Client: My target is an SRPBCC family protein: MKNHDVQSVNIAASPEKVFDYIAKPENLPNWTRAFKKADQKSALLITPEGELQIDLETRVDANSGTIDWYMTMPDGTVGTAFSRVTEDGDGQAIYSFVLMAPPVPLEMVEGALSAQIGQLADELKKLQQILN

My starting design is a 73-residue minibinder: SNVPDELLTPEEREARRKRLLLQMLVALAFSGDDEQILRLFAKYVEKHLPRNREEFLRKARRFAARYKEFLAQ

In silico complex, binder last:
């Protein structure tokens, strides 16, 4: 069964502008719901108990247009997300995002992923609105 | 991973409970559907951590109430 979902949006801006914005972790709070703050090494997540500090690694490759995130939780488990900016053929951008299920017990993976899908769609729409 | 609850030491049970609570908090942070996440964890705890069921469910219900209140600000 799937542990991932793939979504994309068209953005009416150059691939370079889109890549530069998303590749900067300090921008994550502007378009995502979960991040209160983020920098090159860490992030604060918004949770029901308040703010939760995690380690954050942002791996970027401007040549391929990839922006990937590795998030290490306090217990050492690692969450991931993968994304890419490509040209749409008319000098604008396509942003694609591979959403991975959160680190939960195996029997909950599909259900937890299902709970995230609508929020990602809203986040990508917000990102589009910021960059268009 | 799947060691029965009754075979765990008190320390191992506490570690499992803390890890599960952390997993729930992270899942709620990234979810648009709190009720689905809470239901999944309630079901898991009932099956796999029955000795901790009452305490976990009480905390989960408190999280849901506080989270909705927090987002309303």
């Amino acid at each position: 069964m799937k542990n991932h979902d793939v979504q994309s949006v068209n953005i009416a801006a150059s691939p370079e502008k889109v890549f530069d914005y998303i590749a900067k972790p300090e921008n994550l709070p502007n378009w995502t719901r979960a991040f209160k703050k983020a920098d090159q090494k860490s992030a604060l997540l918004i949770t029901p108990e308040g703010e939760l500090q995690i380690d954050l690694e942002t791996r970027v490759d401007a040549n391929s247009g990839t922006i990937d995130w590795y998030m290490t939780m306090p217990d050492g488990t690692v969450g991931t997300a993968f994304s890419r900016v490509t040209e749409d053929g008319d000098g604008q951008a396509i942003y694609s995002f591979v959403l991975m299920a959160p680190p939960v017990p195996l029997e909950m993976v599909e259900g937890a992923l299902s709970a995230q899908i609508g929020q990602l769609a809203d986040e990508l729409k917000k990102l589009q609105q910021i960059l268009n | 991973s799947n060691v029965p609850d009754e075979l765990l030491t008190p320390e191992e049970r506490e570690a499992r409970r803390k890890r599960l609570l952390l997993q729930m908090l992270v899942a709620l942070a990234f979810s648009g559907d709190d009720e689905q996440i809470l239901r999944l964890f309630a079901k898991y705890v009932e099956k796999h951590l029955p000795r901790n069921r009452e305490e976990f469910l009480r905390k989960a219900r408190r999280f849901a109430a506080r989270y909705k209140e927090f987002l309303a600000q």

Where do they meet?

Consultant: The binder's first helix lies against the target's Pro48, Met73 and Pro105, with binder Phe30 reaching target Phe35 and Leu45. The following loop meets target Ala115, the second helix follows the target helix carrying Glu107 and Met108, and the third sits by target Arg33, Pro48 and Glu49. All structures and binding outcomes here are computed predictions, not measurements.

Client: What does Leu28Val + Ile37Trp do, in the binder's first and second helices?

Consultant: The modelled interaction gets much weaker. Leu28 originally touches target Pro48, and Ile37 touches target Ala112 and Ala115, but this design cannot be placed reliably. Tryptophan may be too bulky there, though the shorter valine could also matter.

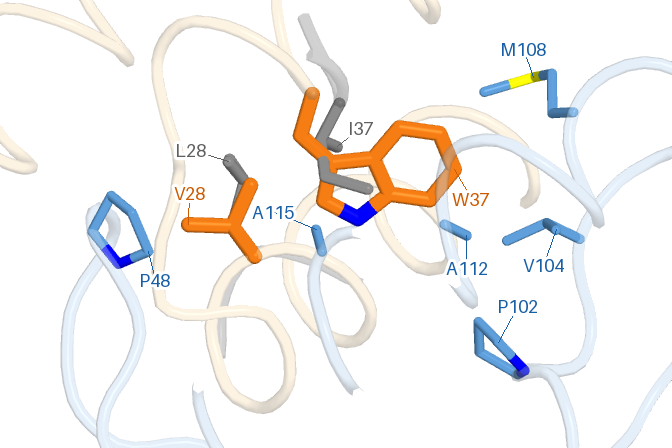
Leu28Val + Ile37Trp near target Pro48, Ala112 and Ala115, with old side chains gray, new ones orange and target residues blue. Only one of the repeated predictions is pictured each time, with dashes for its possible hydrogen bonds; only those that persist from model to model count as bonds in the text.

Client: And Tyr67Gln + Phe70Ile, in the third helix?

Consultant: That is expected to help, and it becomes the working design. Gln67 still touches target Pro48 but gives up tyrosine's hydrogen bond to target Arg33. Ile70 reaches target Ile46 and Pro48, whereas phenylalanine has no lasting contact. The added nonpolar packing may outweigh the loss, but neither change is isolated.

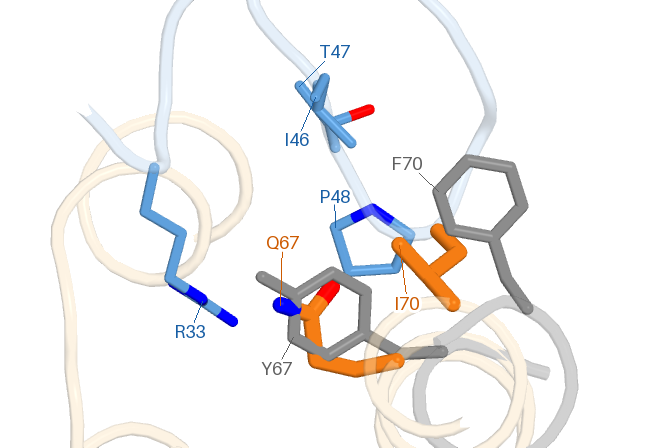
Tyr67Gln + Phe70Ile beside target Arg33, Ile46 and Pro48.

Client: What about Tyr44Phe + Phe63His, in the second and third helices?

Consultant: It is expected to be a much weaker binder. Position 44 loses target Glu107, while position 63 trades target Glu49 for Ile46 and Thr47. The binder shifts, gaining salt bridges but shedding backbone hydrogen bonds to target Arg33, which may explain the drop.

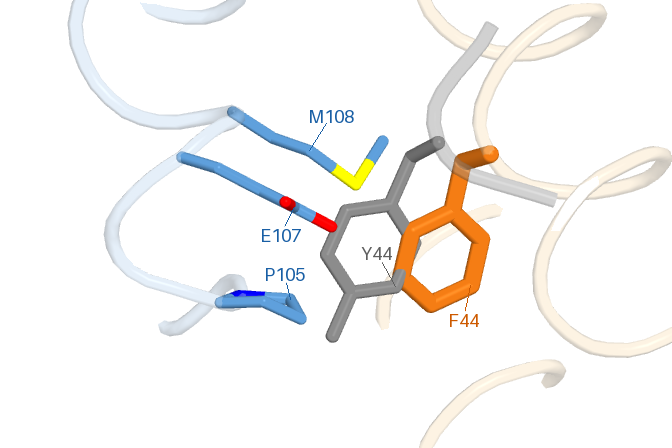
Tyr44Phe near target Pro105, Glu107 and Met108, with the old binder laid onto the new pose.

Client: Suppose we pair a loop change with one in the third helix, Ser31Arg + Phe63Lys?

Consultant: That is expected to hurt badly. In the working design, Ser31's backbone bonds to target Arg33 and Phe63 rests against target Pro48 and Glu49. With both long, positive side chains, no dependable arrangement emerges, so the cause is unclear.

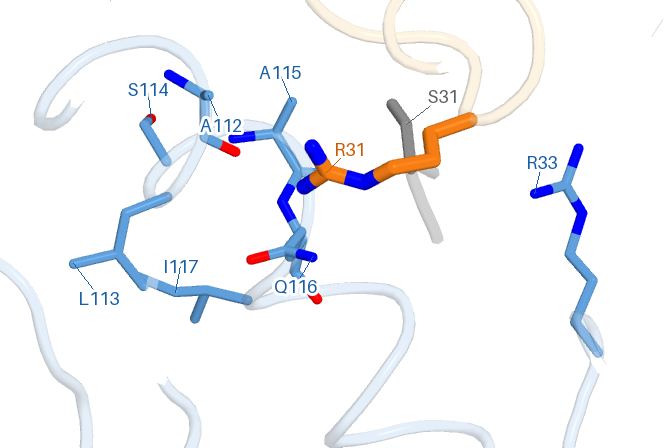
Ser31Arg laid onto the earlier pose, near target Arg33, Ala115 and Gln116.

Client: How does Gly32Leu + Asp33Met fare, both in that loop?

Consultant: The modelled interaction gets far weaker. Gly32 shares a backbone hydrogen bond with target Ala115, which binder Asp33 also touches. The new design has no clear placement; perhaps the hydrophobic pair disturbs the turn.

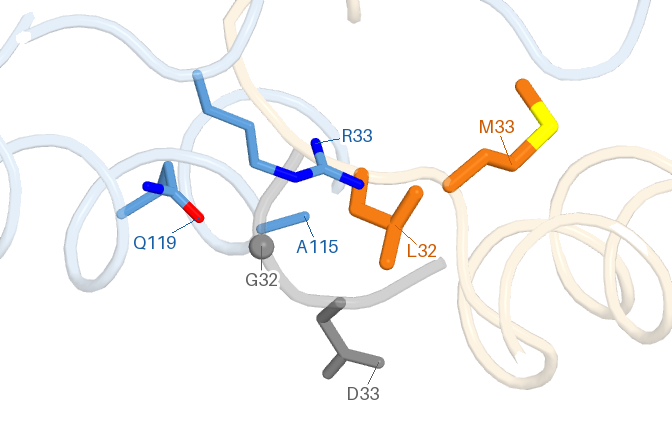
Gly32Leu + Asp33Met laid onto the earlier pose, near target Arg33, Ala115 and Gln119.

Client: And Val26Ile + Leu28Lys, in the first helix?

Consultant: A much weaker binder is expected. Val26 normally meets target Met73 and Leu28 meets target Pro48, but the new contacts are too uncertain to read. Both designs replacing Leu28 fare poorly, hinting that leucine suits the proline ring, although each carries another change.

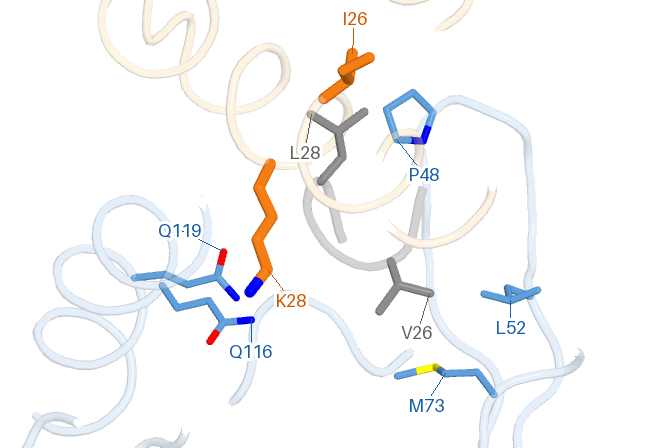
Val26Ile + Leu28Lys near target Pro48, Leu52 and Met73.

Client: What does Gly32Asp do in the loop?

Consultant: It is expected to hurt greatly. Glycine's backbone bonds to target Ala115, whereas with aspartate the binder finds no convincing position, leaving no contacts to explain why.

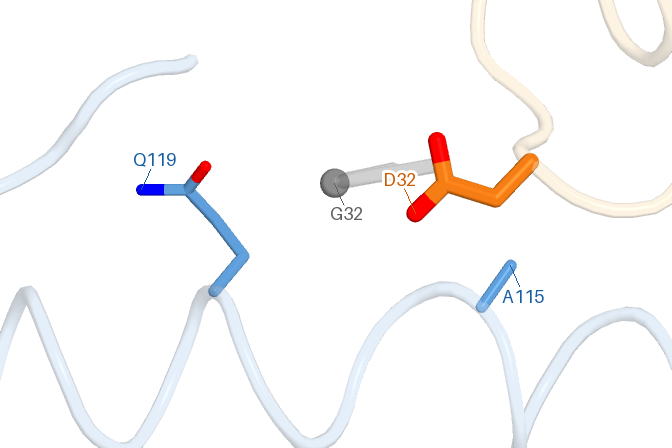
Gly32Asp laid onto the earlier pose, beside target Ala115 and Gln119.

Client: How about Leu25Asn + Ala29Phe, in the first helix?

Consultant: The modelled interaction weakens sharply. Asn25 replaces some of leucine's packing with hydrogen bonds to target Thr47 and the Glu49 backbone. Phe29 spreads over target Ala34 and Leu45 through Pro48, but alanine's backbone bond to target Arg33 disappears. Binder Leu20 and Val26 also lose their contacts, so the ring may be wedging the helix away.

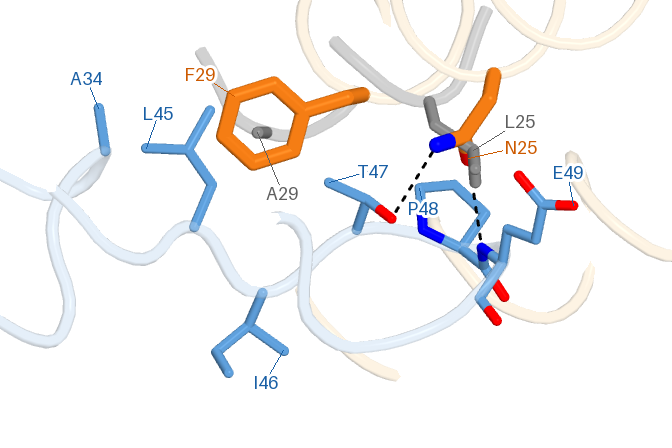
Leu25Asn + Ala29Phe near target Ala34, Leu45, Thr47 and Glu49.

Client: And Leu25Gln + Gly32Asp?

Consultant: This is expected to be a stronger binder, and both changes join the working design. Gln25 gives up leucine's contact with target Pro48 but hydrogen-bonds to target Thr47. Asp32 keeps the backbone bond to target Ala115, touches target Gly118 and bonds to the Gln119 backbone, despite the like charge of target Asp122 nearby. Since Gly32Asp alone fares badly, Gln25 appears to make the aspartate workable, perhaps by steadying the first helix.

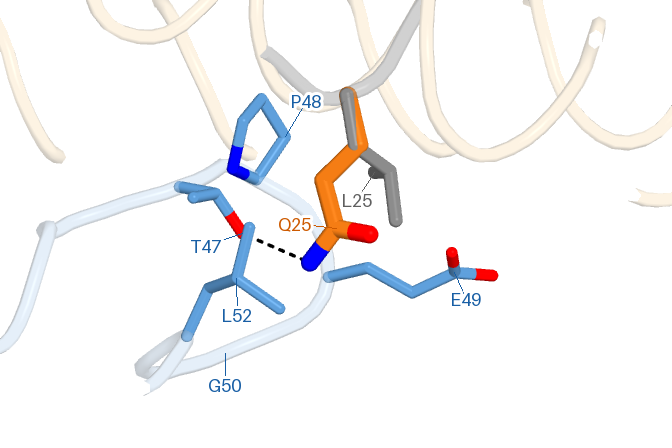
Leu25Gln beside target Thr47, Pro48 and Glu49.

Client: From there, what about Asp32Leu?

Consultant: The modelled interaction becomes much weaker. Leucine still touches target Gly118 and Gln119, but the hydrogen bonds to target Ala115 and Gln119 are gone. Filling that space apparently cannot replace them.

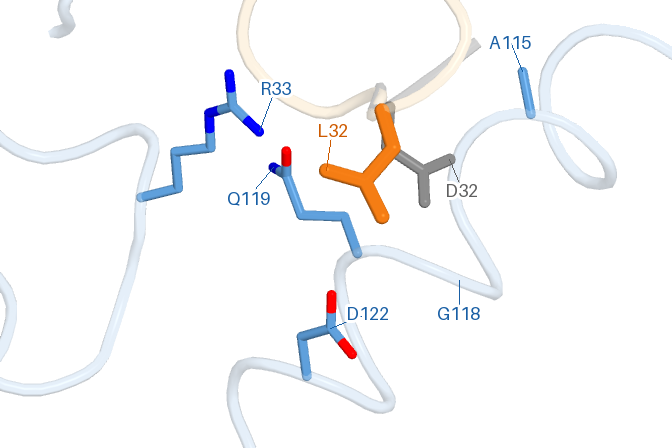
Asp32Leu near target Ala115, Gly118, Gln119 and Asp122.

Client: What happens with Phe41Ile, in the second helix?

Consultant: Predicted binding is about the same, so Phe41 stays. Isoleucine retains target Met108 and loses target Val104, suggesting that the latter contact contributes little.

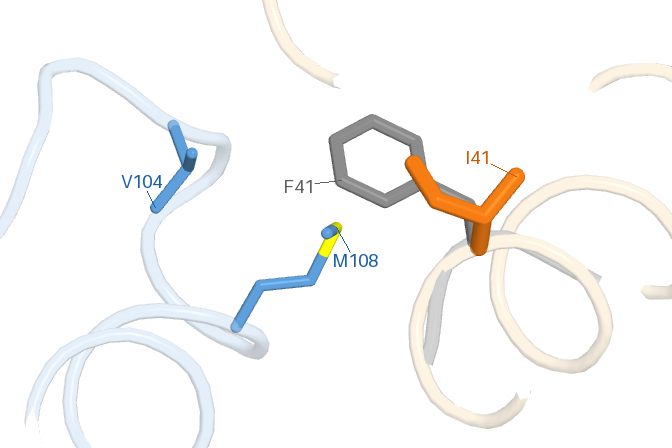
Phe41Ile beside target Val104 and Met108.

Client: And Asp32Tyr, back in the loop?

Consultant: That is expected to hurt severely. Tyrosine lies against target Arg33, Gly118 and Gln119 but lacks aspartate's hydrogen bonds, and binder Ser31 loses its bonds to target Arg33 and Ala115. As with leucine, bulk seems to disrupt the loop's polar contacts.

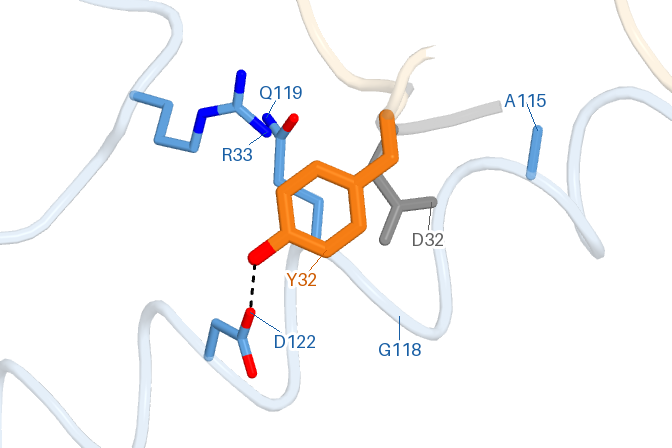
Asp32Tyr near target Arg33, Ala115, Gly118 and Gln119.

Client: What does Arg17Met do, in the first helix?

Consultant: The modelled interaction gets stronger, and Met17 enters the working design. Neither residue touches the target consistently. Elsewhere, binder Arg66 gains a salt bridge to target Glu49, while other contacts lapse, including binder Leu22 with target Leu52. The contacts don't clearly explain the gain, which may be indirect.

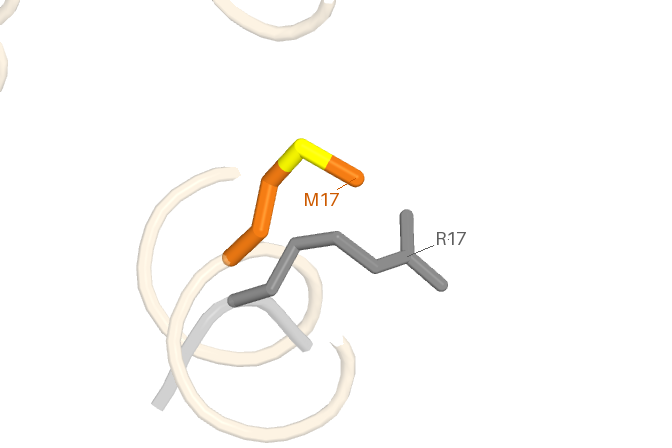
Arg17Met, with no target residue close enough to be drawn.

Client: How about Ile37Leu + His48Tyr, in the second helix?

Consultant: The modelled interaction is essentially unchanged, and neither is kept. Leu37 covers target Ala112 and Ala115 as isoleucine does. Tyr48 preserves histidine's hydrogen bond to target Glu107 and also leans against it. Both seem to do the same jobs as before.

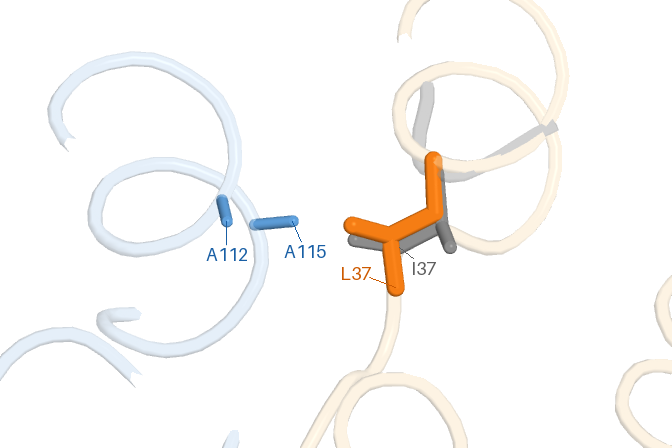
Ile37Leu beside target Ala112 and Ala115.

Client: And Ser31Thr + Arg62Glu, in the loop and third helix?

Consultant: It is expected to be a weaker binder. Thr31 keeps serine's contacts with target Ala115 and adds a backbone bond to target Arg33, but binder Asp32 loses its hydrogen bonds. Glu62 drops arginine's glancing contact with target Glu49. Either branching in the loop or a negative charge near that glutamate could be responsible.

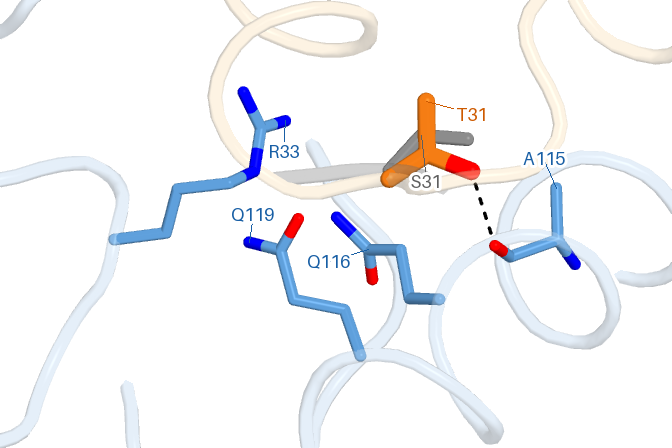
Ser31Thr near target Arg33, Ala115 and Gln119.

Client: What about Leu20Asp + Leu71Lys, in the first and third helices?

Consultant: The pair is expected to hurt. Asp20 loses leucine's contact with target Pro105. Lys71 still touches target Arg33, but now sets one positive charge beside another, and binder Arg19 loses its salt bridge to target Asp75. Both positions probably prefer nonpolar side chains, though their effects aren't separated.

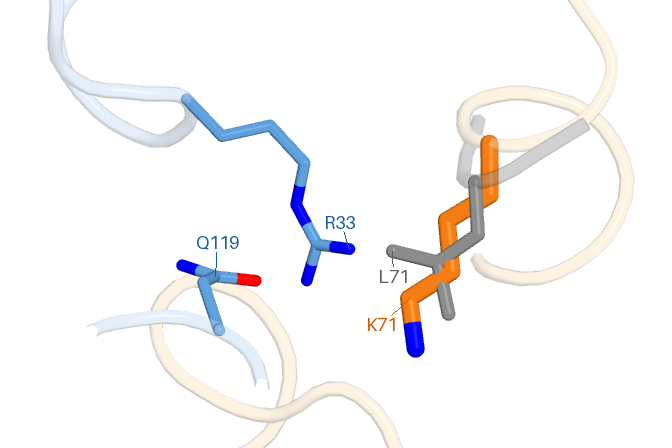
Leu71Lys near target Arg33 and Gln119.

Client: And Tyr44Phe by itself?

Consultant: The modelled interaction gets weaker. Phenylalanine touches target Pro105, Glu107 and Met108 just as tyrosine does, so the contacts don't explain it. Tyrosine's hydroxyl may better suit the polar surroundings of that glutamate.

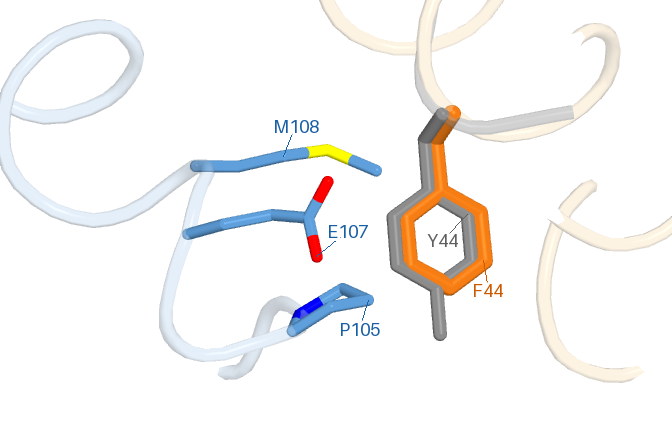
Tyr44Phe beside target Pro105, Glu107 and Met108.

Client: Which design comes out best overall?

Consultant: The one carrying Arg17Met + Leu25Gln + Gly32Asp + Tyr67Gln + Phe70Ile. It is expected to be a much stronger binder than the start, and its interface is predicted with confidence.

Its sequence is: SNVPDELLTPEEREARMKRLLLQMQVALAFSDDDEQILRLFAKYVEKHLPRNREEFLRKARRFAARQKEILAQ

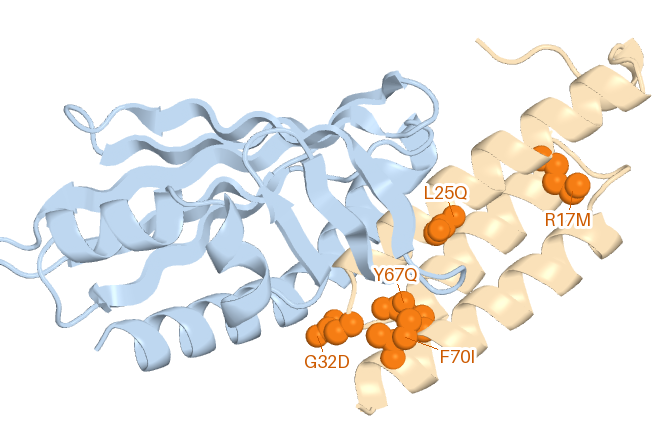
The final complex, with the target pale blue, the binder pale orange and side chains that differ from the start as orange spheres.

Client: So what does this target want from a binder?

Consultant: The predictions favor a broad nonpolar face. Binder Leu20, Val26 and Leu28 meet target Pro105, Met73 and Pro48, and binder Ile70 and Leu71 meet target Ile46 and Arg33. Binder Ile37 and Phe41 cover the target helix and appear to tolerate leucine and isoleucine, respectively. Binder Phe30 and Leu40 also make broad contact, though neither is varied.

Around that face, they favor well-placed polar groups: binder Gln25 at target Thr47, together with binder Asp32 at the backbone of target Ala115 and Gln119. They also favor tyrosine at binder position 44, accept histidine or tyrosine at 48, and prefer methionine to arginine at 17, outside the interface.

They disfavor leucine or tyrosine at binder position 32, aspartate there without Gln25, and removing the Tyr44 hydroxyl. Less certainly, since these changes come in pairs, they argue against large rings at binder positions 29 and 37 and charges at 20, 28, 63 and 71.